# Reading a greasy helical site: a minibinder for a Pseudomonas DUF3077 protein

One lysine stands out on this target. It sits on a helical surface made mostly of leucine, isoleucine and valine, with an aspartate close by, so it offers a binder a positive charge in largely oily surroundings. The target is a DUF3077 domain-containing protein from Pseudomonas, and the binder is an 86-residue minibinder built from three helices.

Target sequence: MTHLKNTTAPPKSQVAVTKAHDFRPINPAGDEILQVRSGVCVIDALEDSSCLLSEVLLFIRDHLDEDAGLKVSGVYLLQEHLINAKAVLDASVSGLMAQRSGGAP

Starting design: DVLEKIKIFIERAKYYFSLAAKDFFSRSPPPPEDFSDLSDEELLDFLRSYDPYDPEEYPFFARAIIVLLKRLLKAFDKLTEELEKQ

Predicted complex (target, then binder):
């Protein structure tokens, strides 16, 4: 008995993917502890980055009604969301640029 | 589909950002320097080094966030347009 498999896997399309992007320095030598991995569909990566930015905007909106400035924990959360969103965008731009130049996958 | 959801989000984000930025500036005095000339990496370095216990730095922090957010939203628009050409 042989298995019947219907393949619906799409052929490789023109969808760009991320290029690996290191970020978040951890020492004076410039070593970075985090990386956006390569090979993520750029559209999915953009959706992830947009969610991070949406959380930033909601956080800023909520603080417009307060008398005090940001709490220390809020500052760090805001920084981390922005840093992550920027890293994902950079990896996506690099991946798109590599695809447009006819470069490697 | 996913691309269309991103476009809708970007339009909503730009509207909310416009409102939040105006209120942010009206509550904080503008800093003496314009952060619009700094690179993205310089802005991120400034945000990372911000001292939340120093209230005199808050207007500079707020300005840096607004500049970086505007740049990120603009990059989303451009990247979405480039993806549609493919």

The lysine is the target's K86, and its acidic neighbor is D90. In the starting design, the binder's D40 on helix 2 forms a salt bridge with K86. Farther along, binder E82 pairs with target R100. Between and around these charges the contact is mainly oily: binder helix 1 lies along target residues such as I43, L46 and S50, while helix 3 runs past V75, L78, L82, L89 and L96.

Structures and binding outcomes here are all computational estimates; none has been measured. Each candidate below is compared with the working design, meaning the best one so far, and replaces it only if it is predicted to bind better.

## L44E

Binder L44, on helix 2, rests against target I83 and K86. This replacement swaps an oily side chain for an acidic one, close to a lysine that might welcome it.

The candidate is predicted to be deleterious, so L44 stays. In the model, E44 still touches I83 but no longer K86, and no new salt bridge appears. The likely reason is that a charged group is a poor partner for I83, with nothing gained at the lysine to compensate.

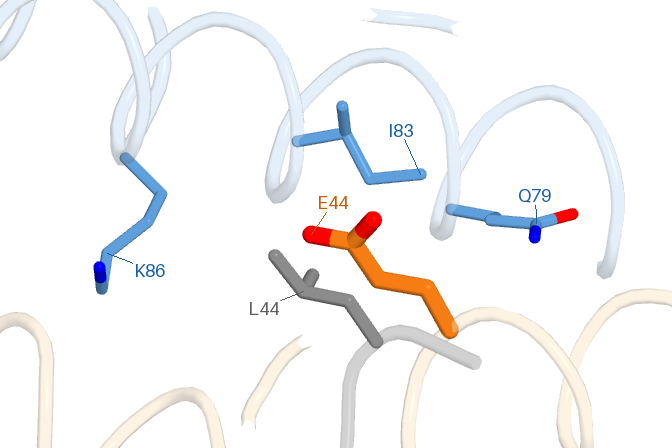
Close-up of L44E, with the old side chain in gray, the new one in orange and target residues Q79, I83 and K86 in blue. Only one of the repeated predictions is pictured each time, with dashes for its possible hydrogen bonds; a bond that most other predictions lack is treated as absent in the text.

## L19E + F61W + K78R

Binder F61, on helix 3, sits against target V75 and L78. The other two positions, L19 on helix 1 and K78 on helix 3, have no steady contact with the target. The candidate puts a glutamate at 19, a larger aromatic at 61 and one basic residue for another at 78.

Together the three are predicted to be strongly beneficial, and all are carried forward. W61 keeps V75 and L78, adds L70 and hydrogen-bonds to target Q79. Binder Y53 also gains a hydrogen bond to the backbone of V72. Tryptophan's greater size and its polar ring nitrogen probably suit this mixed patch, but the three replacements were never separated, so F61W can't claim the gain alone.

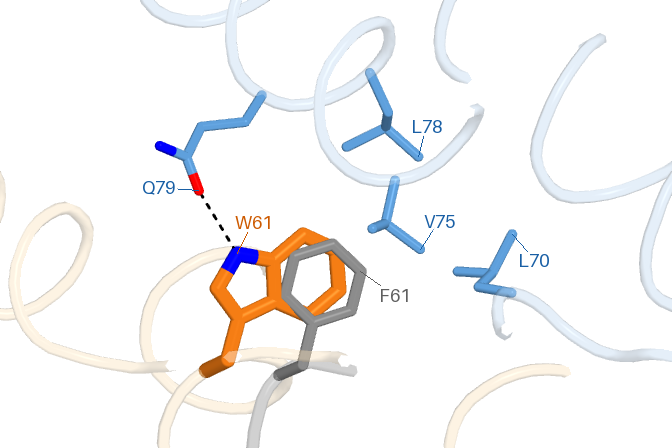
Close-up of F61W with target residues L70, V75, L78 and Q79.

## P52L

Binder P52 lies in the loop between helices 2 and 3, against target V75 and Y76. Leucine is also oily, but more flexible.

This single replacement is predicted to be strongly deleterious, and the working design keeps its proline. The model gives no reliable placement for the variant, so its contacts can't explain the drop. Both residues are oily, so a loss of greasiness is not an obvious answer either.

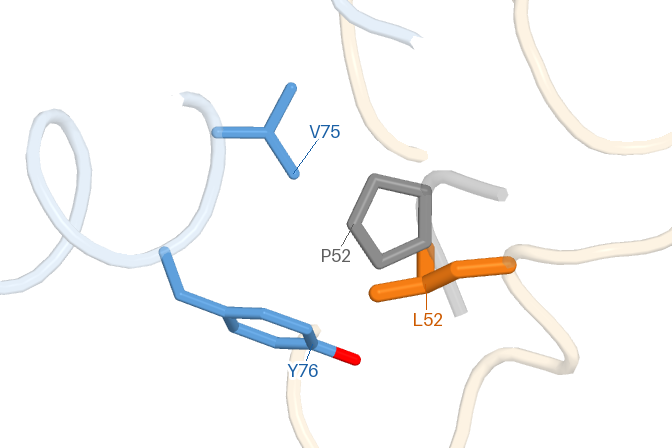
Close-up of P52L, laid onto the earlier design's pose, with target residues V75 and Y76.

## F24S + D51Q + E82P

Three separate regions change here. Binder F24 on helix 1 nestles among target I60, L64 and L70. D51, in the loop, only grazes Y76. E82 on helix 3 touches L96 and forms the salt bridge with R100. The new residues are a small polar serine, an uncharged glutamine and a proline.

The candidate is predicted to bind far worse, and none of it is kept. Its interface can't be modelled with confidence. Serine gives up most of F24's oily bulk and proline can't pair with R100, so either could plausibly hurt, but the combination doesn't show which matters.

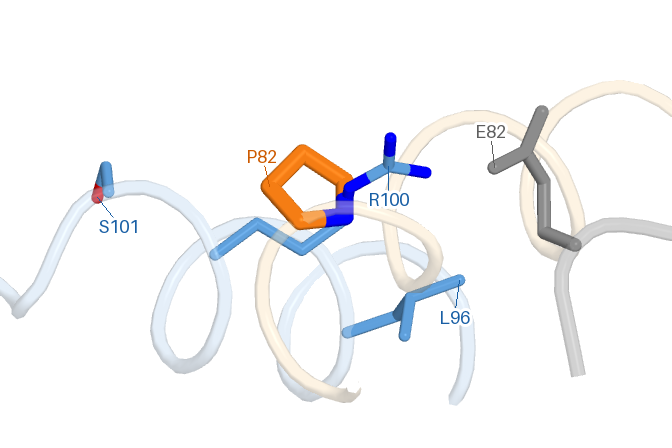
Close-up of E82P, laid onto the earlier design's pose, with target residues L96, R100 and S101.

## D23I

Binder D23, on helix 1, has only a marginal contact with target L64. Isoleucine removes its charge and offers an oily, branched side chain instead.

The replacement is predicted to be beneficial and joins the working design. I23 now rests properly against L64. Nearby contacts reshuffle: F9 and L72 reach L53, while F17 lets go of L57 and F24 of L64. The probable reason is simple: an oily side chain suits a leucine better than a charged one does.

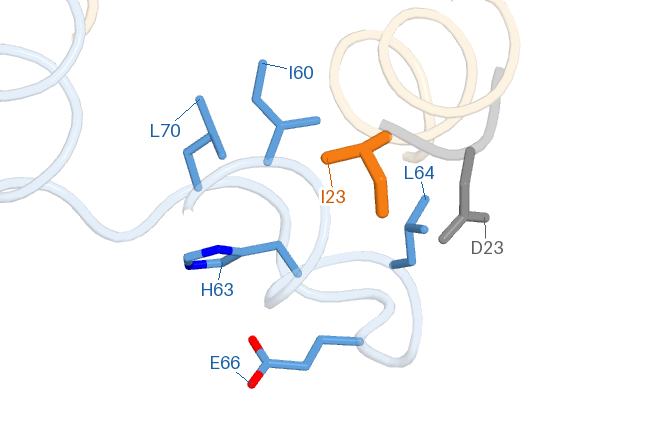
Close-up of D23I, with the old binder laid onto the new pose and target residues I60, H63, L64, E66 and L70.

## F9A + Y53N + L69M

Binder F9, on helix 1, fills a space lined by target S50, L53, S54 and L57. Y53, in the loop, touches V72, V75 and Y76, and its side chain hydrogen-bonds to the backbone of V72. L69, on helix 3, meets L53, L57 and L82. All three are replaced at once, by a tiny residue, a polar one and a flexible oily one.

The set is predicted to be strongly deleterious and is dropped. The binder shifts on the target: A9 now meets L46, N53 keeps only a trace of V72 and loses the hydrogen bond, and M69 retains L82 alone. Losing two aromatic side chains probably costs contact area, though the three effects can't be separated.

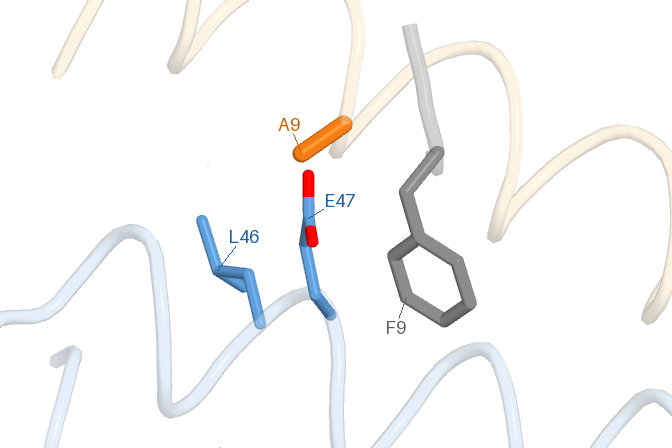
Close-up of F9A, with the old binder laid onto the new pose and target residues L46 and E47.

## L72I

Binder L72, on helix 3, contacts target L53, L82 and K86. Isoleucine is the same size and equally oily, but branches closer to the backbone.

The change is predicted to be beneficial, and I72 is carried forward. It holds L82 and K86 and exchanges L53 for L89. Elsewhere I65 gains Q79 and L79 gains L89, while L44 loses K86. With gains and losses this evenly mixed, the contacts don't clearly explain the improvement.

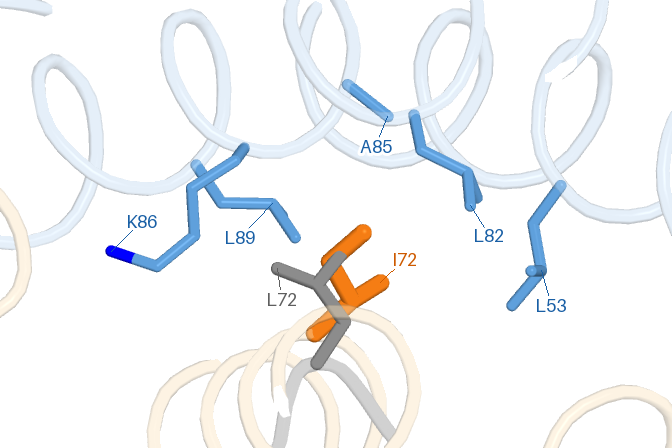
Close-up of L72I with target residues L53, L82, A85, K86 and L89.

## Y16I + Y58F + R63S

Binder Y16, on helix 1, just brushes target R61, and Y58, on helix 3, just brushes L70. R63, also on helix 3, has no steady target contact. The candidate makes 16 oily, removes the hydroxyl at 58 and shortens 63 to a serine.

It is predicted to bind far worse, and the working design is unchanged. I16 actually gains L53 and L57, but F58 loses its contact, I6 lets go of E47 and Q86 loses its hydrogen bond to Q99. Extra oily contact at 16 evidently doesn't rescue the set, and the blame can't be assigned from this candidate.

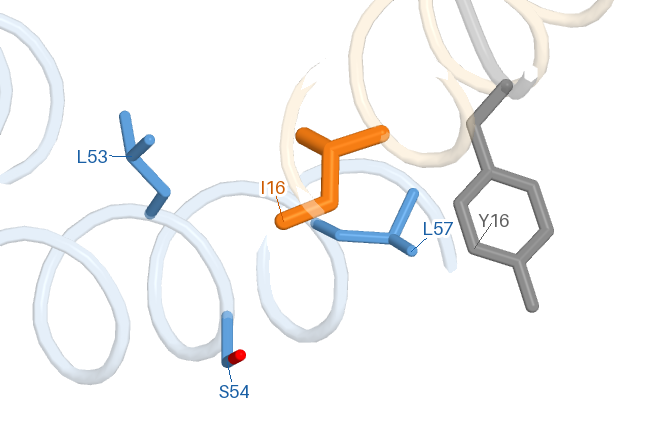
Close-up of Y16I, with the old binder laid onto the new pose and target residues L53, S54 and L57.

## Y58F

Here the tyrosine-to-phenylalanine replacement is tried alone. As before, Y58 makes only light contact with target L70, and the change removes just one hydroxyl.

By itself it is predicted to be deleterious, though less severely than the triple, so Y58 remains. F58 sits more firmly against L70, while L47 loses its contact with Q79. The better contact at 58 doesn't account for the worse result; perhaps the polar hydroxyl is useful in a way the contacts don't show.

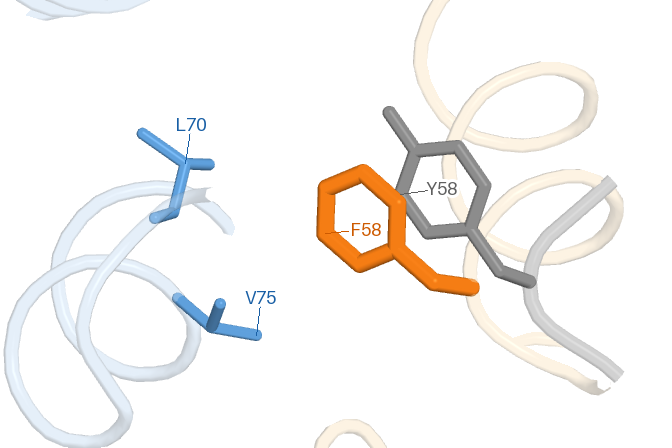
Close-up of Y58F with target residues L70 and V75.

## V2E + S39T + P52L

Binder V2, near the start of helix 1, touches target I43 and E47. S39, in a loop, has no steady target contact, and P52 again lies against V75 and Y76. The candidate places an acid at 2, a slightly larger polar residue at 39 and leucine at 52.

The prediction is strongly deleterious, and all three are discarded. The pose moves: E2 touches V15 and I43, L52 loses the target, and F9 gives up L53 and S54. P52L was already strongly deleterious alone, so it may account for much of this. An acid near target E47 is also unpromising, but its share is unknown.

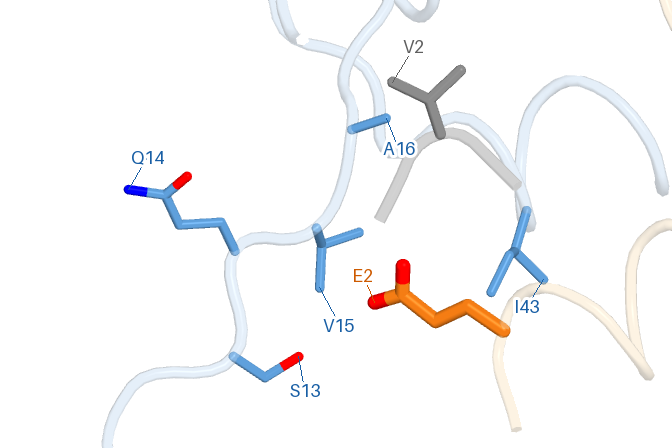
Close-up of V2E, with the old binder laid onto the new pose and target residues S13, Q14, V15, A16 and I43.

## F9W + L69P + L83D

Binder F9 now contacts target S50, L53 and S54, L69 meets L82, and L83, near the end of helix 3, covers V42. Their replacements are a bulkier aromatic, a proline within a helix and an acid.

This candidate is predicted to be strongly deleterious and goes no further. No trustworthy interface emerges from the model. Proline tends to disrupt helices and aspartate is a poor match for V42, so there are several possible culprits and no way to choose between them.

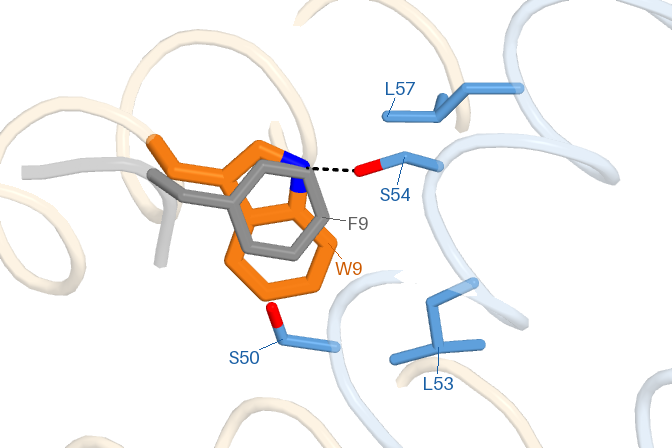
Close-up of F9W with target residues S50, L53, S54 and L57.

## D40E

This replacement returns to the lysine. Binder D40 forms a salt bridge with target K86 while sitting near the like-charged D90. Glutamate carries the same charge on a longer side chain.

The candidate is predicted to bind far worse, so the aspartate stays. E40 keeps both the salt bridge and the nearby repulsion; elsewhere A20 gains I60 and P52 loses Y76. These small changes don't explain so large a drop. The added length may fit poorly, but that is only a guess.

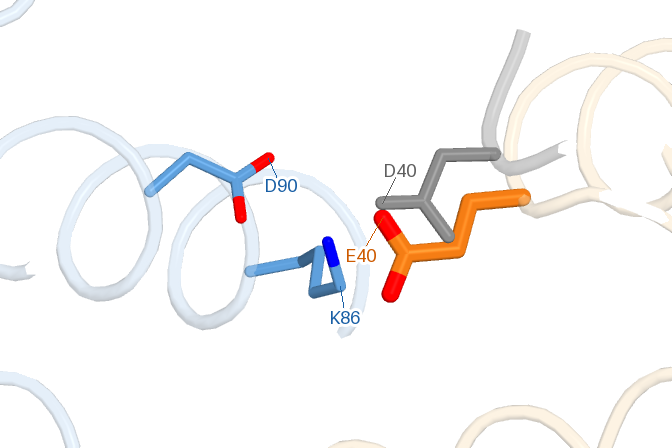
Close-up of D40E with target residues K86 and D90.

## L73K

Binder L73, on helix 3, makes slight contact with target L53. Lysine would bring a long, positively charged side chain to that spot.

It is predicted to be strongly deleterious, and L73 is retained. The variant has no dependable modelled pose, so its new contacts are unknown. A charge placed near an oily leucine is the likeliest problem.

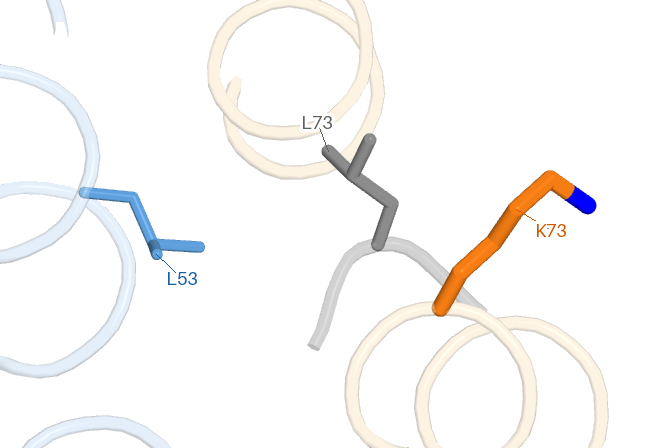
Close-up of L73K with target residue L53.

## I6Q

Binder I6, on helix 1, sits against target L46 and E47. Glutamine is somewhat longer and polar, but uncharged.

The replacement is predicted to be strongly deleterious and is rejected. Q6 touches I43 instead of L46 and E47. F9 loses L53 and S54, although F17 picks up L53 and L82. A polar side chain probably makes a weaker anchor than an oily one here.

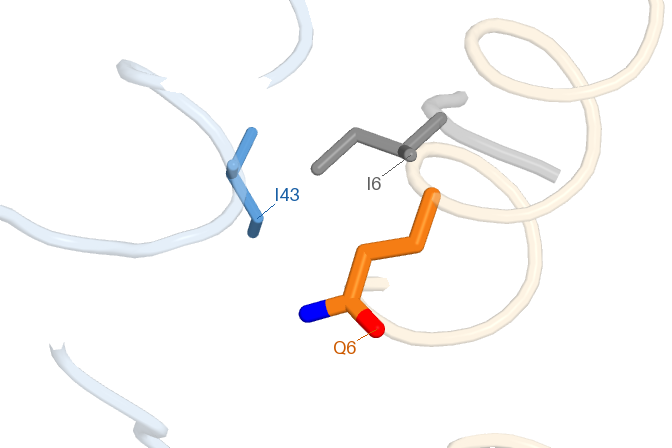
Close-up of I6Q, with the old binder laid onto the new pose and target residue I43.

## F9I + R78M + L79H

F9 changes again, this time to a smaller, non-aromatic residue. Binder R78 has a faint contact with target V93 and M97 and becomes an uncharged methionine. L79, which reaches L46, L89, S92, V93 and L96, becomes a histidine.

Together they are predicted to be strongly deleterious, and the working design stands. The variant's interface can't be placed reliably. Polar histidine seems a weak substitute for L79 among so many oily neighbors, but its effect was not isolated.

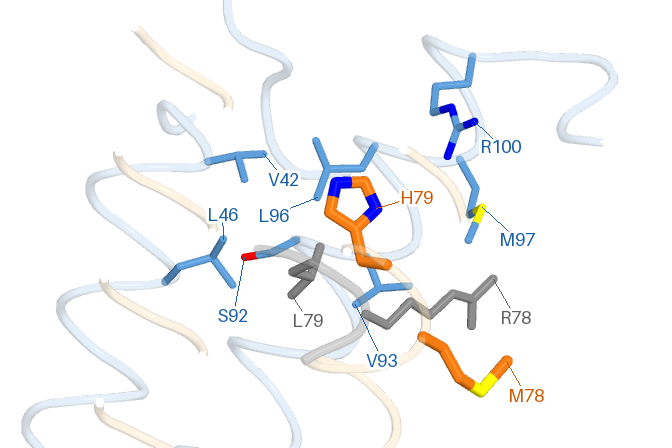
Close-up of L79H and R78M with target residues V42, L46, S92, V93, L96, M97 and R100.

## Y53N + R71K + L83I

Binder Y53 still contacts target V72, V75 and Y76 and hydrogen-bonds to the backbone of V72. R71, on helix 3, lies at the edge of K86, and L83 covers V42. The candidate introduces asparagine, lysine and isoleucine.

The outcome is predicted to be strongly deleterious, and nothing is adopted. The pose shifts, N53 loses the target altogether, K71 moves against the like-charged K86, and I83 trades V42 for a light touch on L96. Losing the tyrosine's contacts is a plausible cause, but not a proven one.

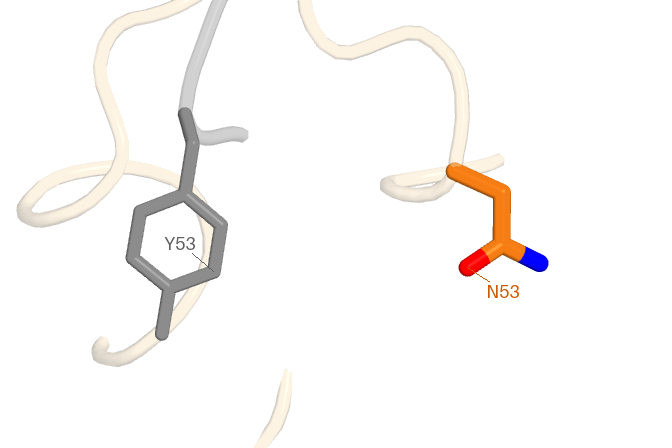
Close-up of Y53N, with the old binder laid onto the new pose and no target residue near enough to be drawn.

## The final design

The best design overall is the one that followed L72I. It carries L19E, D23I, F61W, L72I and K78R, and is predicted to bind far better than the starting design.

Final design: DVLEKIKIFIERAKYYFSEAAKIFFSRSPPPPEDFSDLSDEELLDFLRSYDPYDPEEYPFWARAIIVLLKRILKAFDRLTEELEKQ

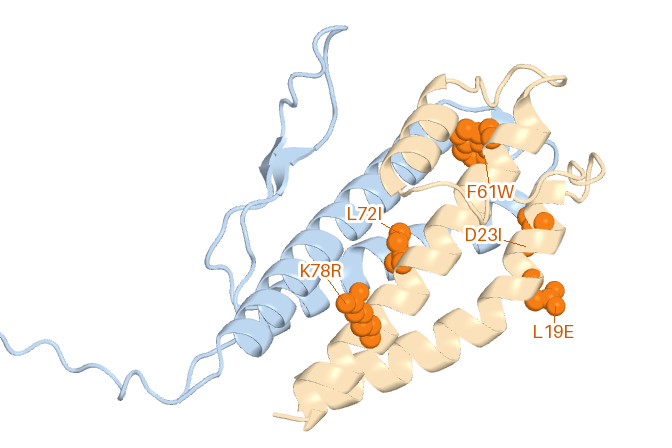
The whole final complex, with the target in pale blue, the binder in pale orange and the side chains that differ from the start as orange spheres.

## What this target wants from a binder

The predictions favor an oily core. On helix 1, position 6 needs an oily side chain facing L46, and position 23 does better with isoleucine than aspartate beside L64. On helix 3, isoleucine at 72 is favored over leucine, and 73 should not become lysine. On helix 2, leucine at 44 is preferred to glutamate, even with K86 nearby.

Polar groups matter at particular places. Aspartate at 40 is the favored partner for K86, and even glutamate is predicted to be much worse. Tyrosine at 58 is preferred to phenylalanine. Tryptophan at 61 offers both oily contact and a hydrogen bond to Q79, although its benefit was seen only alongside L19E and K78R. In the loop, proline at 52 is best left alone.

Other lessons are more tentative. Phenylalanine at 9, tyrosine at 53, and leucine at 69 and 83 were each replaced more than once, always within losing combinations. Keeping them is prudent, as is keeping F24, L79 and the E82 pairing with R100, but their individual importance remains unresolved. In general, avoid placing charge against the oily surface, and don't assume that a similar side chain, or an extra contact, will be predicted to improve binding.